The target was a bacterial DUF433 domain-containing protein.

Target sequence: MVPVISEHIEVTQGICGGKPRIAGHRITVQNVVIWHERLGMSPDEIVSQYPGITLADVYAALAYYHDNLEEIRTAIRKDEDFIKQMQRQTNSKLQQKIGNQDVEDNSLSS

Starting binder sequence: GEEEEEEEEIVELLVEEFEELLEQFEQELEEEDVERARSALMIYFTLRAAELGGPSAARLFMRRLRPYYQPPQ

This is the structural model for those sequences.
């Protein structure tokens, strides 16, 4: 079997944290997976959002994901955990600033 | 109608929060770590938009973040 999807997907140290991405773009395999799997976007929808990439790029990203399921799912989970941890620390800093200003009663309960 | 106006308000607040956190990270982290954090933040806030305002809010949020996915010129 000759692998052909490697022409669409690159790993470059220092770009997107070294994560697999669409060649020439800052769109990672993880991005495509989240958009397609969790947001329900079709490959056509993804291309319409980002005209610089092609359907072939999107299908290659999905193929890479299915060939590397544990790698990509683990990376997604690690990023979620990292941001939640940073958000708790940042929310504490933002909470200090917000605590000096009253939280507006702009609740959308009505 | 009202749901669309609520979605736009949710997305605007999330874009503001995203940009504030990104600016903070740009000041505190090395450039390489900022790029990694930015990529993770974009995914995180897109999912928050979906949680708070459904798939249409997530798509609207993605449109607001489109410049961040552009390759460098």
């Amino acid at each position: 079997m000759v692998p052909v999807i490697s022409e669409h997907i690159e790993v470059t140290q220092g770009i997107c944290g070294g994560k697999p991405r669409i060649a020439g773009h800052r769109i990672t395999v993880q991005n495509v997976v989240i958009w397609h799997e969790r947001l329900g976007m079709s490959p056509d929808e993804i291309v319409s959002q980002y005209p610089g990439i092609t359907l072939a790029d999107v299908y290659a990203a999905l193929a890479y994901y299915h060939d590397n399921l544990e790698e990509i799912r683990t990376a997604i989970r690690k990023d979620e955990d990292f941001i939640k941890q940073m958000q708790r620390q940042t929310n504490s800093k933002l909470q200090q600033k917000i605590g000096n200003q009253d939280v507006e009663d702009n609740s959308l309960s009505s | 109608g009202e749901e669309e106006e609520e979605e736009e308000e949710i997305v605007e607040l999330l874009v503001e929060e995203f940009e504030e956190l990104l600016e903070q990270f740009e000041q505190e982290l090395e450039e390489e770590d900022v790029e990694r954090a930015r990529s993770a933040l974009m995914i995180y806030f897109t999912l928050r938009a979906a949680e708070l305002g459904g798939p249409s809010a997530a798509r609207l949020f993605m449109r607001r973040l489109r410049p961040y996915y552009q390759p460098p010129q």

All structures and mutation effects described here were inferred from computer predictions, not measured.

The first design made the mutation Phe25Pro in the binder's first helix, where phenylalanine rested against the target's Met86. The predicted effect was that binding became neither stronger nor weaker, and the starting sequence stayed. Proline still reached Met86, suggesting that this contact did not need an aromatic ring.

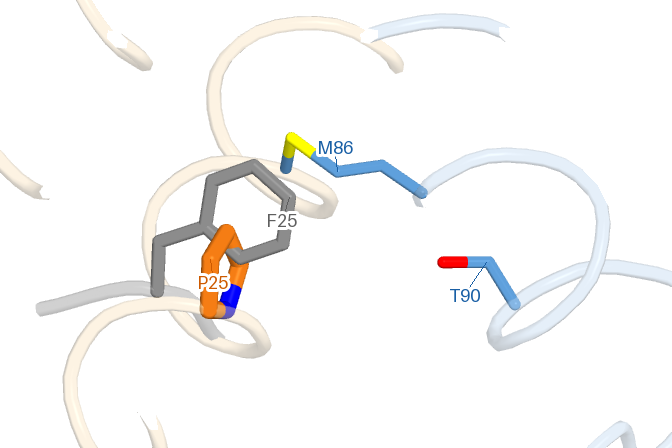
Phe25Pro beside the target's Met86 and Thr90, with the old side chain in gray, the new one in orange and target residues in blue. Here and below, any dashes link polar atoms that lie close in one sampled model; the text follows the consensus of the predictions, so the two can differ.

Phe25Ala came next, with Ser39Ala and Phe45His in the second helix. Ser39 had grazed the target's Cys16, and Phe45 had no regular partner. The binder bearing these mutations was predicted to perform like the starting one and was not kept. Ala25 only brushed the target's Met86, Ala39 made no lasting contact and His45 just reached the target's Gln87. The lost packing apparently cost little.

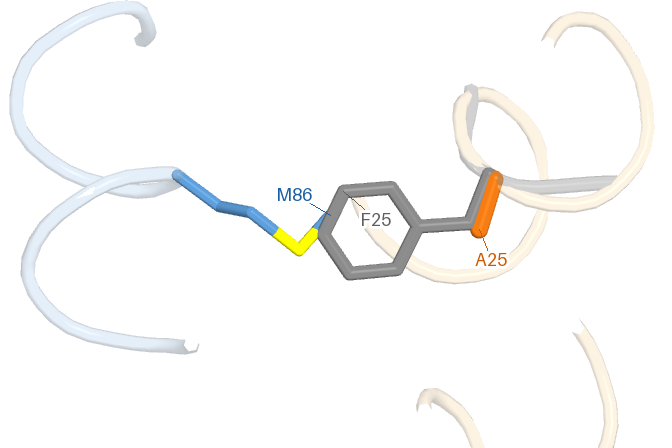
Phe25Ala near the target's Met86, with the old binder laid onto the new pose.

Ser39Met lengthened the small side chain at the edge of the target's Cys16. Predicted binding was stronger, and this became the best design so far. Methionine settled against Cys16, while the binder's Ile43 gained contact with the target's Gln30. That second contact had also appeared in both neutral designs, so the likelier explanation was a flexible, nonpolar chain covering a loop that serine could hardly reach.

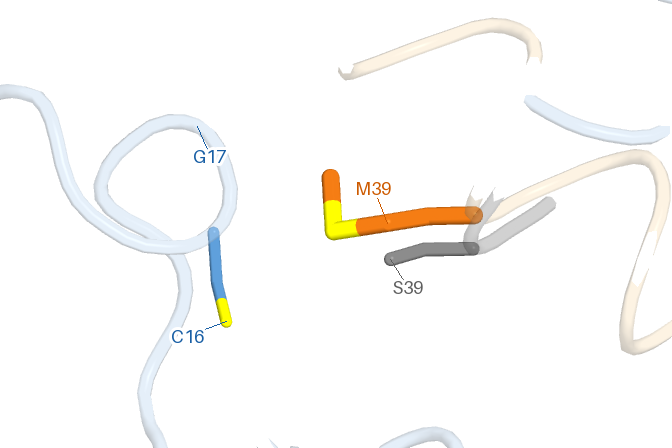
Ser39Met beside the target's Cys16 and Gly17.

Glu7Ile, Tyr44His and Met62Leu changed one residue in each helix. Glu7 had no target partner, Tyr44 lay against the target's Ile83, and Met62 touched the target's Trp35, Met41 and Tyr50. This variant's computed binding surpassed the best design so far, and all three mutations were carried forward. Ile7 stayed out of contact, His44 kept Ile83 and hydrogen-bonded to the target's Gln87, and Leu62 held Trp35 and Met41. The binder's Arg59 also bonded to the backbone of the target's Leu39. Better polar pairing or a snugger hydrophobic fit could have helped, but this design could not separate them.

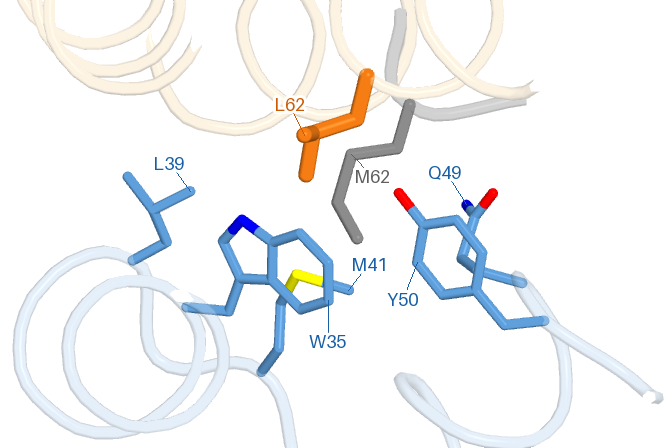
Met62Leu among the target's Trp35, Leu39, Met41, Gln49 and Tyr50.

Leu14Ala, Glu35Asp and Pro55Lys followed. Leu14, in the first helix, leaned on the target's Leu94. Glu35, in the second, touched the target's Ile15 and Cys16 and formed a salt bridge with its Arg26, while Pro55, in the third, had no partner. For predicted binding, the combination was harmful and was dropped. Asp35 kept the salt bridge but lost Ile15, Ala14 scarcely reached Leu94, and Lys55 paired with the target's Glu45. The new polar contacts may not have repaid the lost packing.

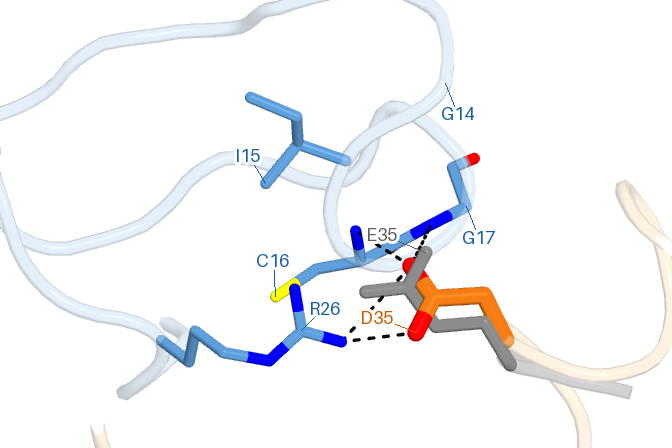
Glu35Asp beside the target's Gly14, Ile15, Cys16, Gly17 and Arg26.

The next design combined Phe25Ala with Tyr69His in the third helix and Pro72Ile in the tail. Phe25 contacted the target's Met86, Tyr69 its Ile27, Asn31, Trp35 and Tyr50, and Pro72 its Arg26. The predicted effect was weaker binding, so none was kept. Ala25 nearly lost Met86. His69 hydrogen-bonded to Tyr50 but lost Asn31, and Ile72 added contacts with the target's Ile15 and Gly24. Since Ala25 had been tolerated earlier, suspicion fell on the smaller ring at 69 or the loss of the tail's rigid proline.

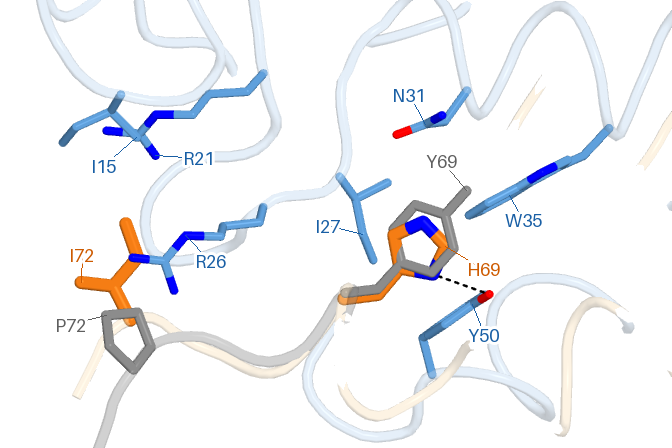
Tyr69His and Pro72Ile near the target's Ile15, Arg26, Ile27, Asn31, Trp35 and Tyr50.

Ala40Leu enlarged a second-helix residue lying against the target's Asp79 and Ile83. The binder bearing it was predicted to fall far below the best design so far and was discarded. Leucine kept both contacts and added the target's Phe82, while the binder's Tyr69 lost the target's Asn31. The helices probably sat too close here to take a leucine comfortably.

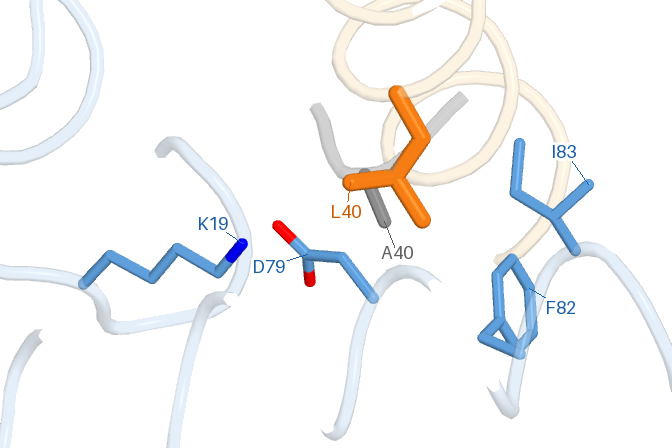
Ala40Leu beside the target's Lys19, Asp79, Phe82 and Ile83.

Glu9Gln, Met39Leu and Tyr69Ile were tried together. Glu9, in the first helix, formed a salt bridge with the target's Lys97. Met39 now only brushed the target's Cys16 and Thr28, and Tyr69 lay among the same four partners as before. Modelled binding was much weaker, and the mutations were left behind. Gln9 lost the salt bridge, Leu39 rested on Cys16, and Ile69 lost the target's Asn31. Both replacements for Tyr69 had given up that contact, hinting that the full tyrosine mattered, though neither was tested alone.

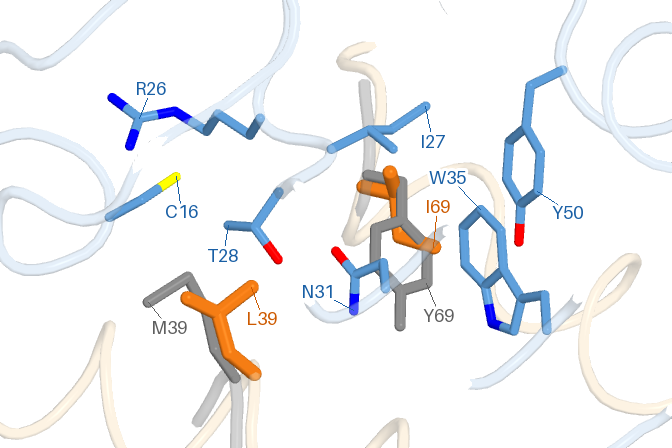
Tyr69Ile and Met39Leu near the target's Cys16, Ile27, Thr28, Asn31, Trp35 and Tyr50.

Ala50Leu altered a second-helix residue that just reached the target's Leu39. The variant's predicted binding beat the best design so far, and it took over that role. Leu50 itself only skimmed the target's Arg38 and Leu39, but the binder's Thr46 now pressed against Leu39. The larger side chain may have helped seat this end of the helix, although its own light contacts explained little.

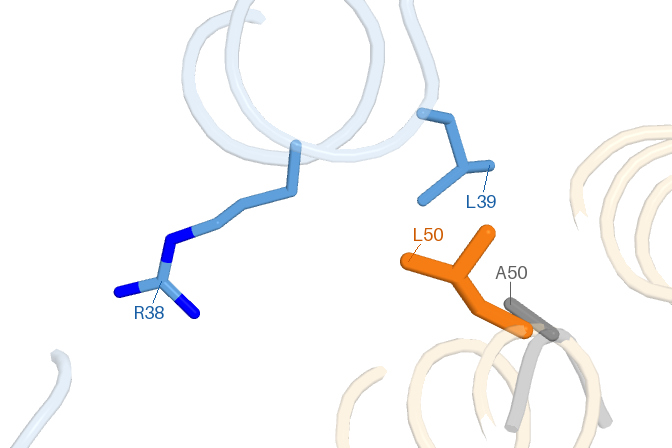
Ala50Leu beside the target's Arg38 and Leu39.

Gln24Pro, Ile43Met and Arg59Val again touched every helix. Gln24 grazed the target's Thr90, Ile43 sat on its Gln30 and Ile34, and Arg59 bound its Glu45 and the backbone of its Leu39. The set was predicted to harm binding and was not adopted. The binder shifted, Pro24 lost contact, and Met43 traded Gln30 for the target's Ile76 and Asp79. Val59 touched the target's Met41 but could make neither of arginine's polar bonds, a plausible cost alongside a proline within a helix.

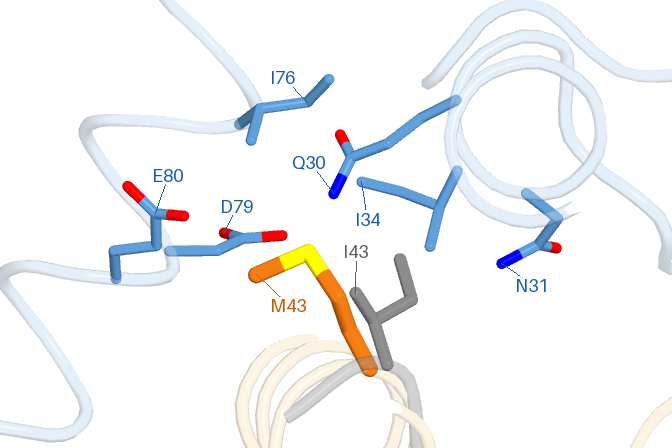
Ile43Met among the target's Gln30, Asn31, Ile34, Ile76, Asp79 and Glu80.

Gln24Pro and Pro55Lys then returned with Arg36Tyr in the second helix. Gln24 and Arg36 lightly touched the target's Thr90 and Asp79, respectively, and Pro55 had no partner. Binding was predicted to be weaker, and the best design so far stood. Tyr36 spread over the target's Gly17, Lys19, Asp79 and Phe82, hydrogen-bonding to Asp79. Pro24 lost contact and Lys55 met the target's Leu39. Losses elsewhere, including the binder's Leu62 parting from the target's Met41, may have outweighed these additions.

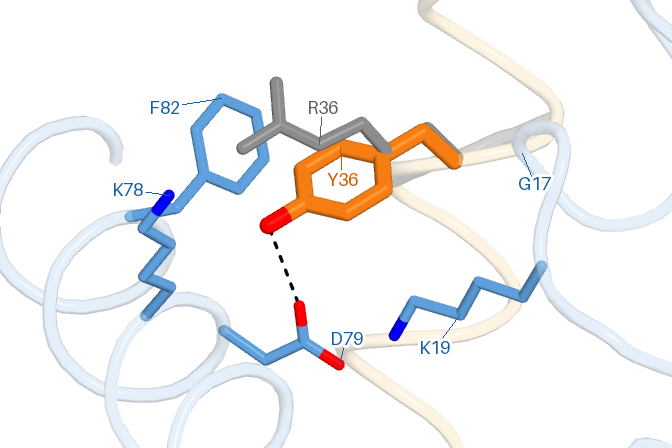
Arg36Tyr beside the target's Gly17, Lys19, Lys78, Asp79 and Phe82.

Pro55Lys was next tested alone, replacing the proline that made no steady target contact. This binder underperformed the best design so far in the prediction and was set aside. Lysine again lay on the target's Leu39, while the binder's Arg59 packed less closely with the target's Glu45. Proline probably helped shape the start of the third helix, and its removal could have contributed to both earlier setbacks involving Lys55.

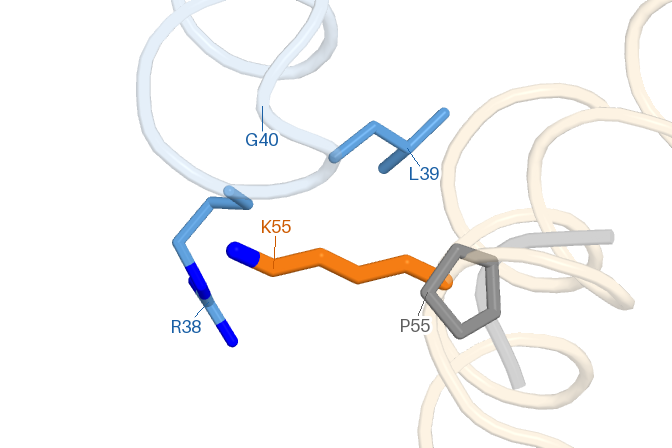
Pro55Lys near the target's Arg38, Leu39 and Gly40.

Glu28Phe, Leu47Glu and Arg66Phe came together. Glu28, in the first helix, brushed the target's Met86, and Leu47, in the second, covered its Ile34 and Arg38. Arg66, in the third, hydrogen-bonded to the target's Gln49 and rested on its Tyr50. Predicted binding was far weaker, and nothing was retained. Phe28 found no partner, and Phe66 kept Tyr50 but lost the hydrogen bonds. Glu47 gained a salt bridge with Arg38, yet put a negative charge against Ile34 and near the target's Glu80. Either that misplaced charge or the lost bonds could have been costly.

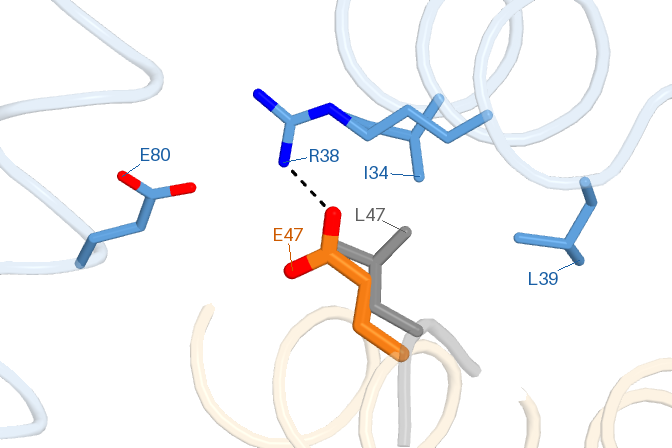
Leu47Glu among the target's Ile34, Arg38, Leu39 and Glu80.

Leu21Glu, in the first helix, joined Arg36Tyr and Ile43Met. Leu21 lay on the target's Thr90, Arg36 grazed its Asp79, and Ile43 touched its Gln30 and Ile34. The variant's computed binding matched the best design so far without displacing it. Glu21 hydrogen-bonded to the target's Gln87, Tyr36 bonded to Asp79, and Met43 additionally reached the target's Ile76, Asp79 and Glu80. Tyr36 and Met43 thus looked tolerable here, but the broader contact brought no net gain.

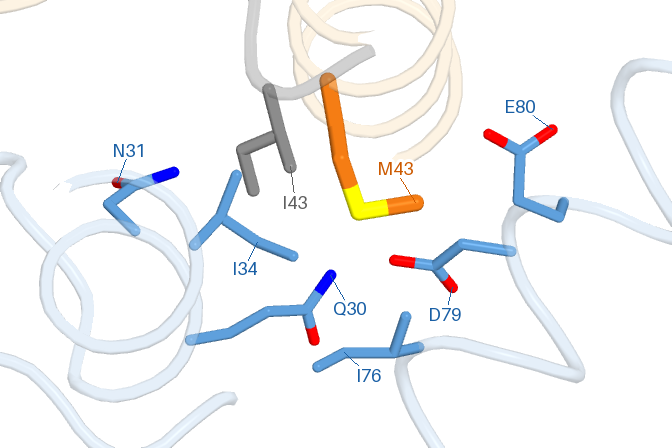
Ile43Met, in this combination, among the target's Gln30, Asn31, Ile34, Ile76, Asp79 and Glu80.

Arg63Thr shortened a third-helix residue at the fringe of the target's Gln49. For predicted binding it was inconsequential, and arginine stayed. Threonine touched Gln49 just as lightly, suggesting that neither length nor charge mattered much there.

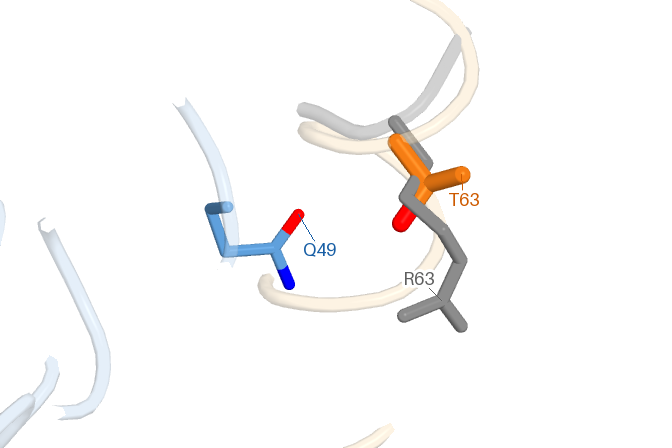
Arg63Thr near the target's Gln49.

Leu50Trp, Ala58Val and Leu62Tyr enlarged three residues around the target's Leu39. Leu50 skimmed it, Ala58 sat against it from the third helix, and Leu62 touched it along with the target's Trp35 and Met41. The predicted effect was much weaker binding, and all three were dropped. Trp50 rested on Leu39, but Val58 lost contact and Tyr62 left its hydrophobic partners for the target's Gln49 and Tyr50. The patch probably could not hold so much added bulk.

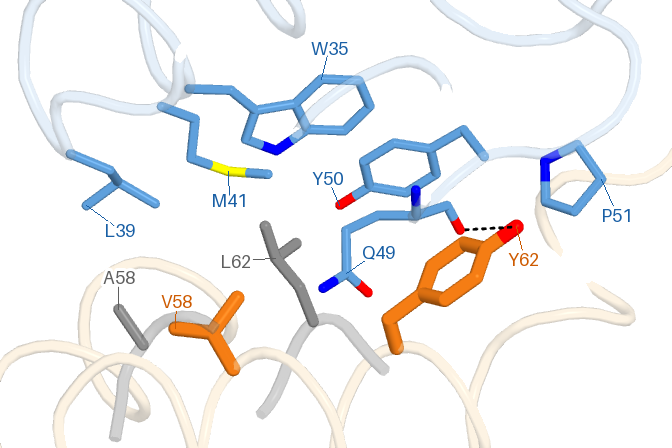
Leu62Tyr and Ala58Val near the target's Trp35, Leu39, Met41, Gln49, Tyr50 and Pro51.

Phe25Trp put a larger ring where phenylalanine touched the target's Ile83 and Met86. The resulting binder was predicted to perform like the best design so far and was not kept. Tryptophan held both contacts and hydrogen-bonded to the target's Thr90. As with the smaller replacements, this position seemed forgiving.

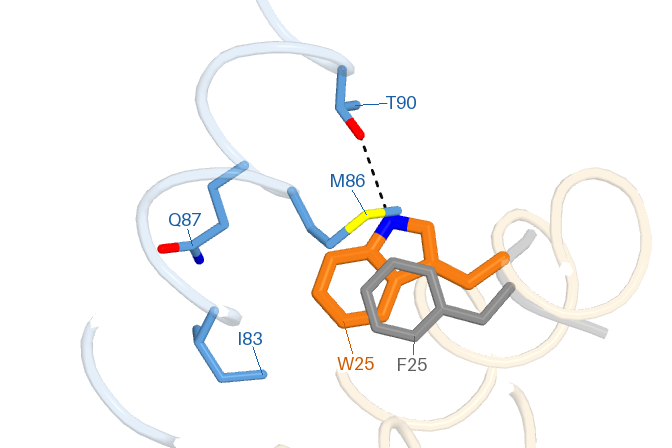
Phe25Trp beside the target's Ile83, Met86, Gln87 and Thr90.

Leu62Met restored the original residue where leucine met the target's Trp35, Leu39 and Met41. Modelled binding was weaker, so leucine remained. Methionine kept those partners and added the target's Tyr50, so the contacts alone did not explain the drop. Leucine's compact, less flexible shape may have fitted better, and the reversal suggested that Met62Leu had contributed to the earlier gain.

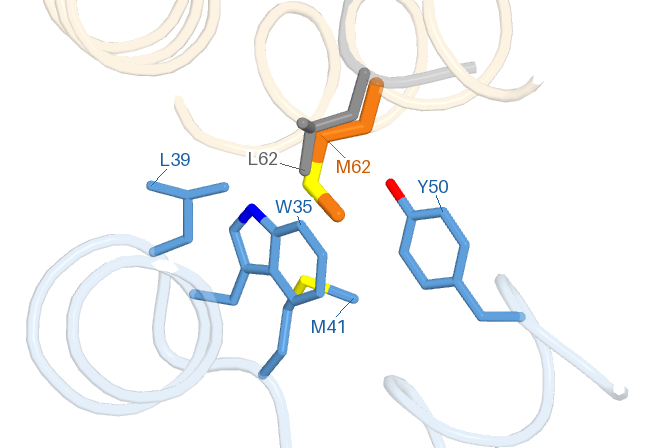
Leu62Met among the target's Trp35, Leu39, Met41 and Tyr50.

Arg38Tyr replaced a positive charge in the binder's second helix that lay close to the target's positive Arg26. The variant's predicted binding fell short of the best design so far, and it was not adopted. Tyrosine only brushed Arg26, and the binder's Leu62 lost the target's Met41. Removing a repulsion might have been expected to help, and the contacts offered no clear reason why it did not.

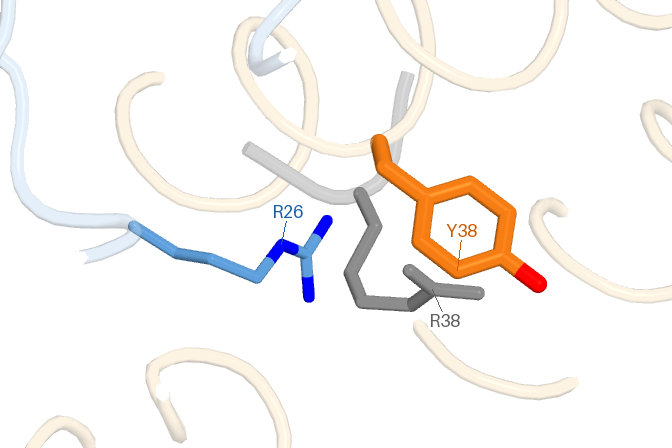
Arg38Tyr beside the target's Arg26.

The overall best design carried Glu7Ile, Ser39Met, Tyr44His, Ala50Leu and Met62Leu. It was predicted to bind far better than the starting binder, with a confidently modelled interface.

Final binder sequence: GEEEEEIEEIVELLVEEFEELLEQFEQELEEEDVERARMALMIHFTLRALELGGPSAARLFLRRLRPYYQPPQ

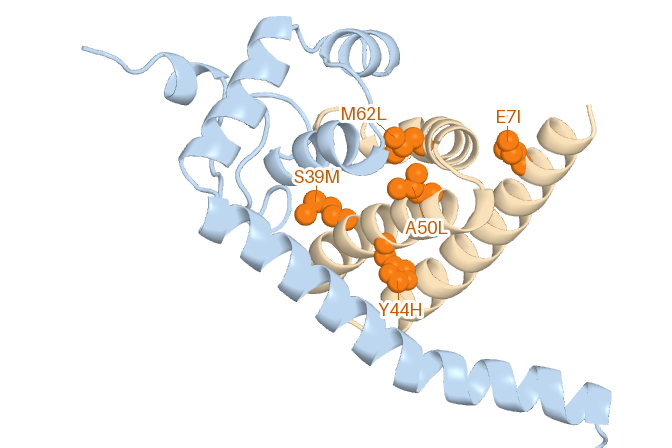
The final complex, with the target in pale blue, the binder in pale orange and the side chains that differ from the start as orange spheres.

The predictions favored a binder whose second and third helices carried well-fitted, medium-sized nonpolar side chains. Single mutations supported methionine at 39 by the target's Cys16, leucine at 50 near its Leu39, and leucine at 62 against its Trp35, Leu39 and Met41. They also favored keeping the binder's Ala40 small against the target's Asp79 and Ile83, and retaining its Pro55 and Arg38.

With less certainty, since these changed only in combination, the predictions favored the binder's Leu47 over the target's Ile34, a small residue at 58, and tyrosine at 69 beside the target's Asn31 and Trp35. The polar anchors worth preserving paired the binder's Glu35, His44, Arg59 and Arg66 with the target's Arg26, Gln87, Glu45 and Gln49, respectively. Binder positions 25 and 63 tolerated change. The things to avoid were extra bulk at 40, several enlargements at once around the target's Leu39, probably a negative charge at 47, and mutations chosen only because they add contacts.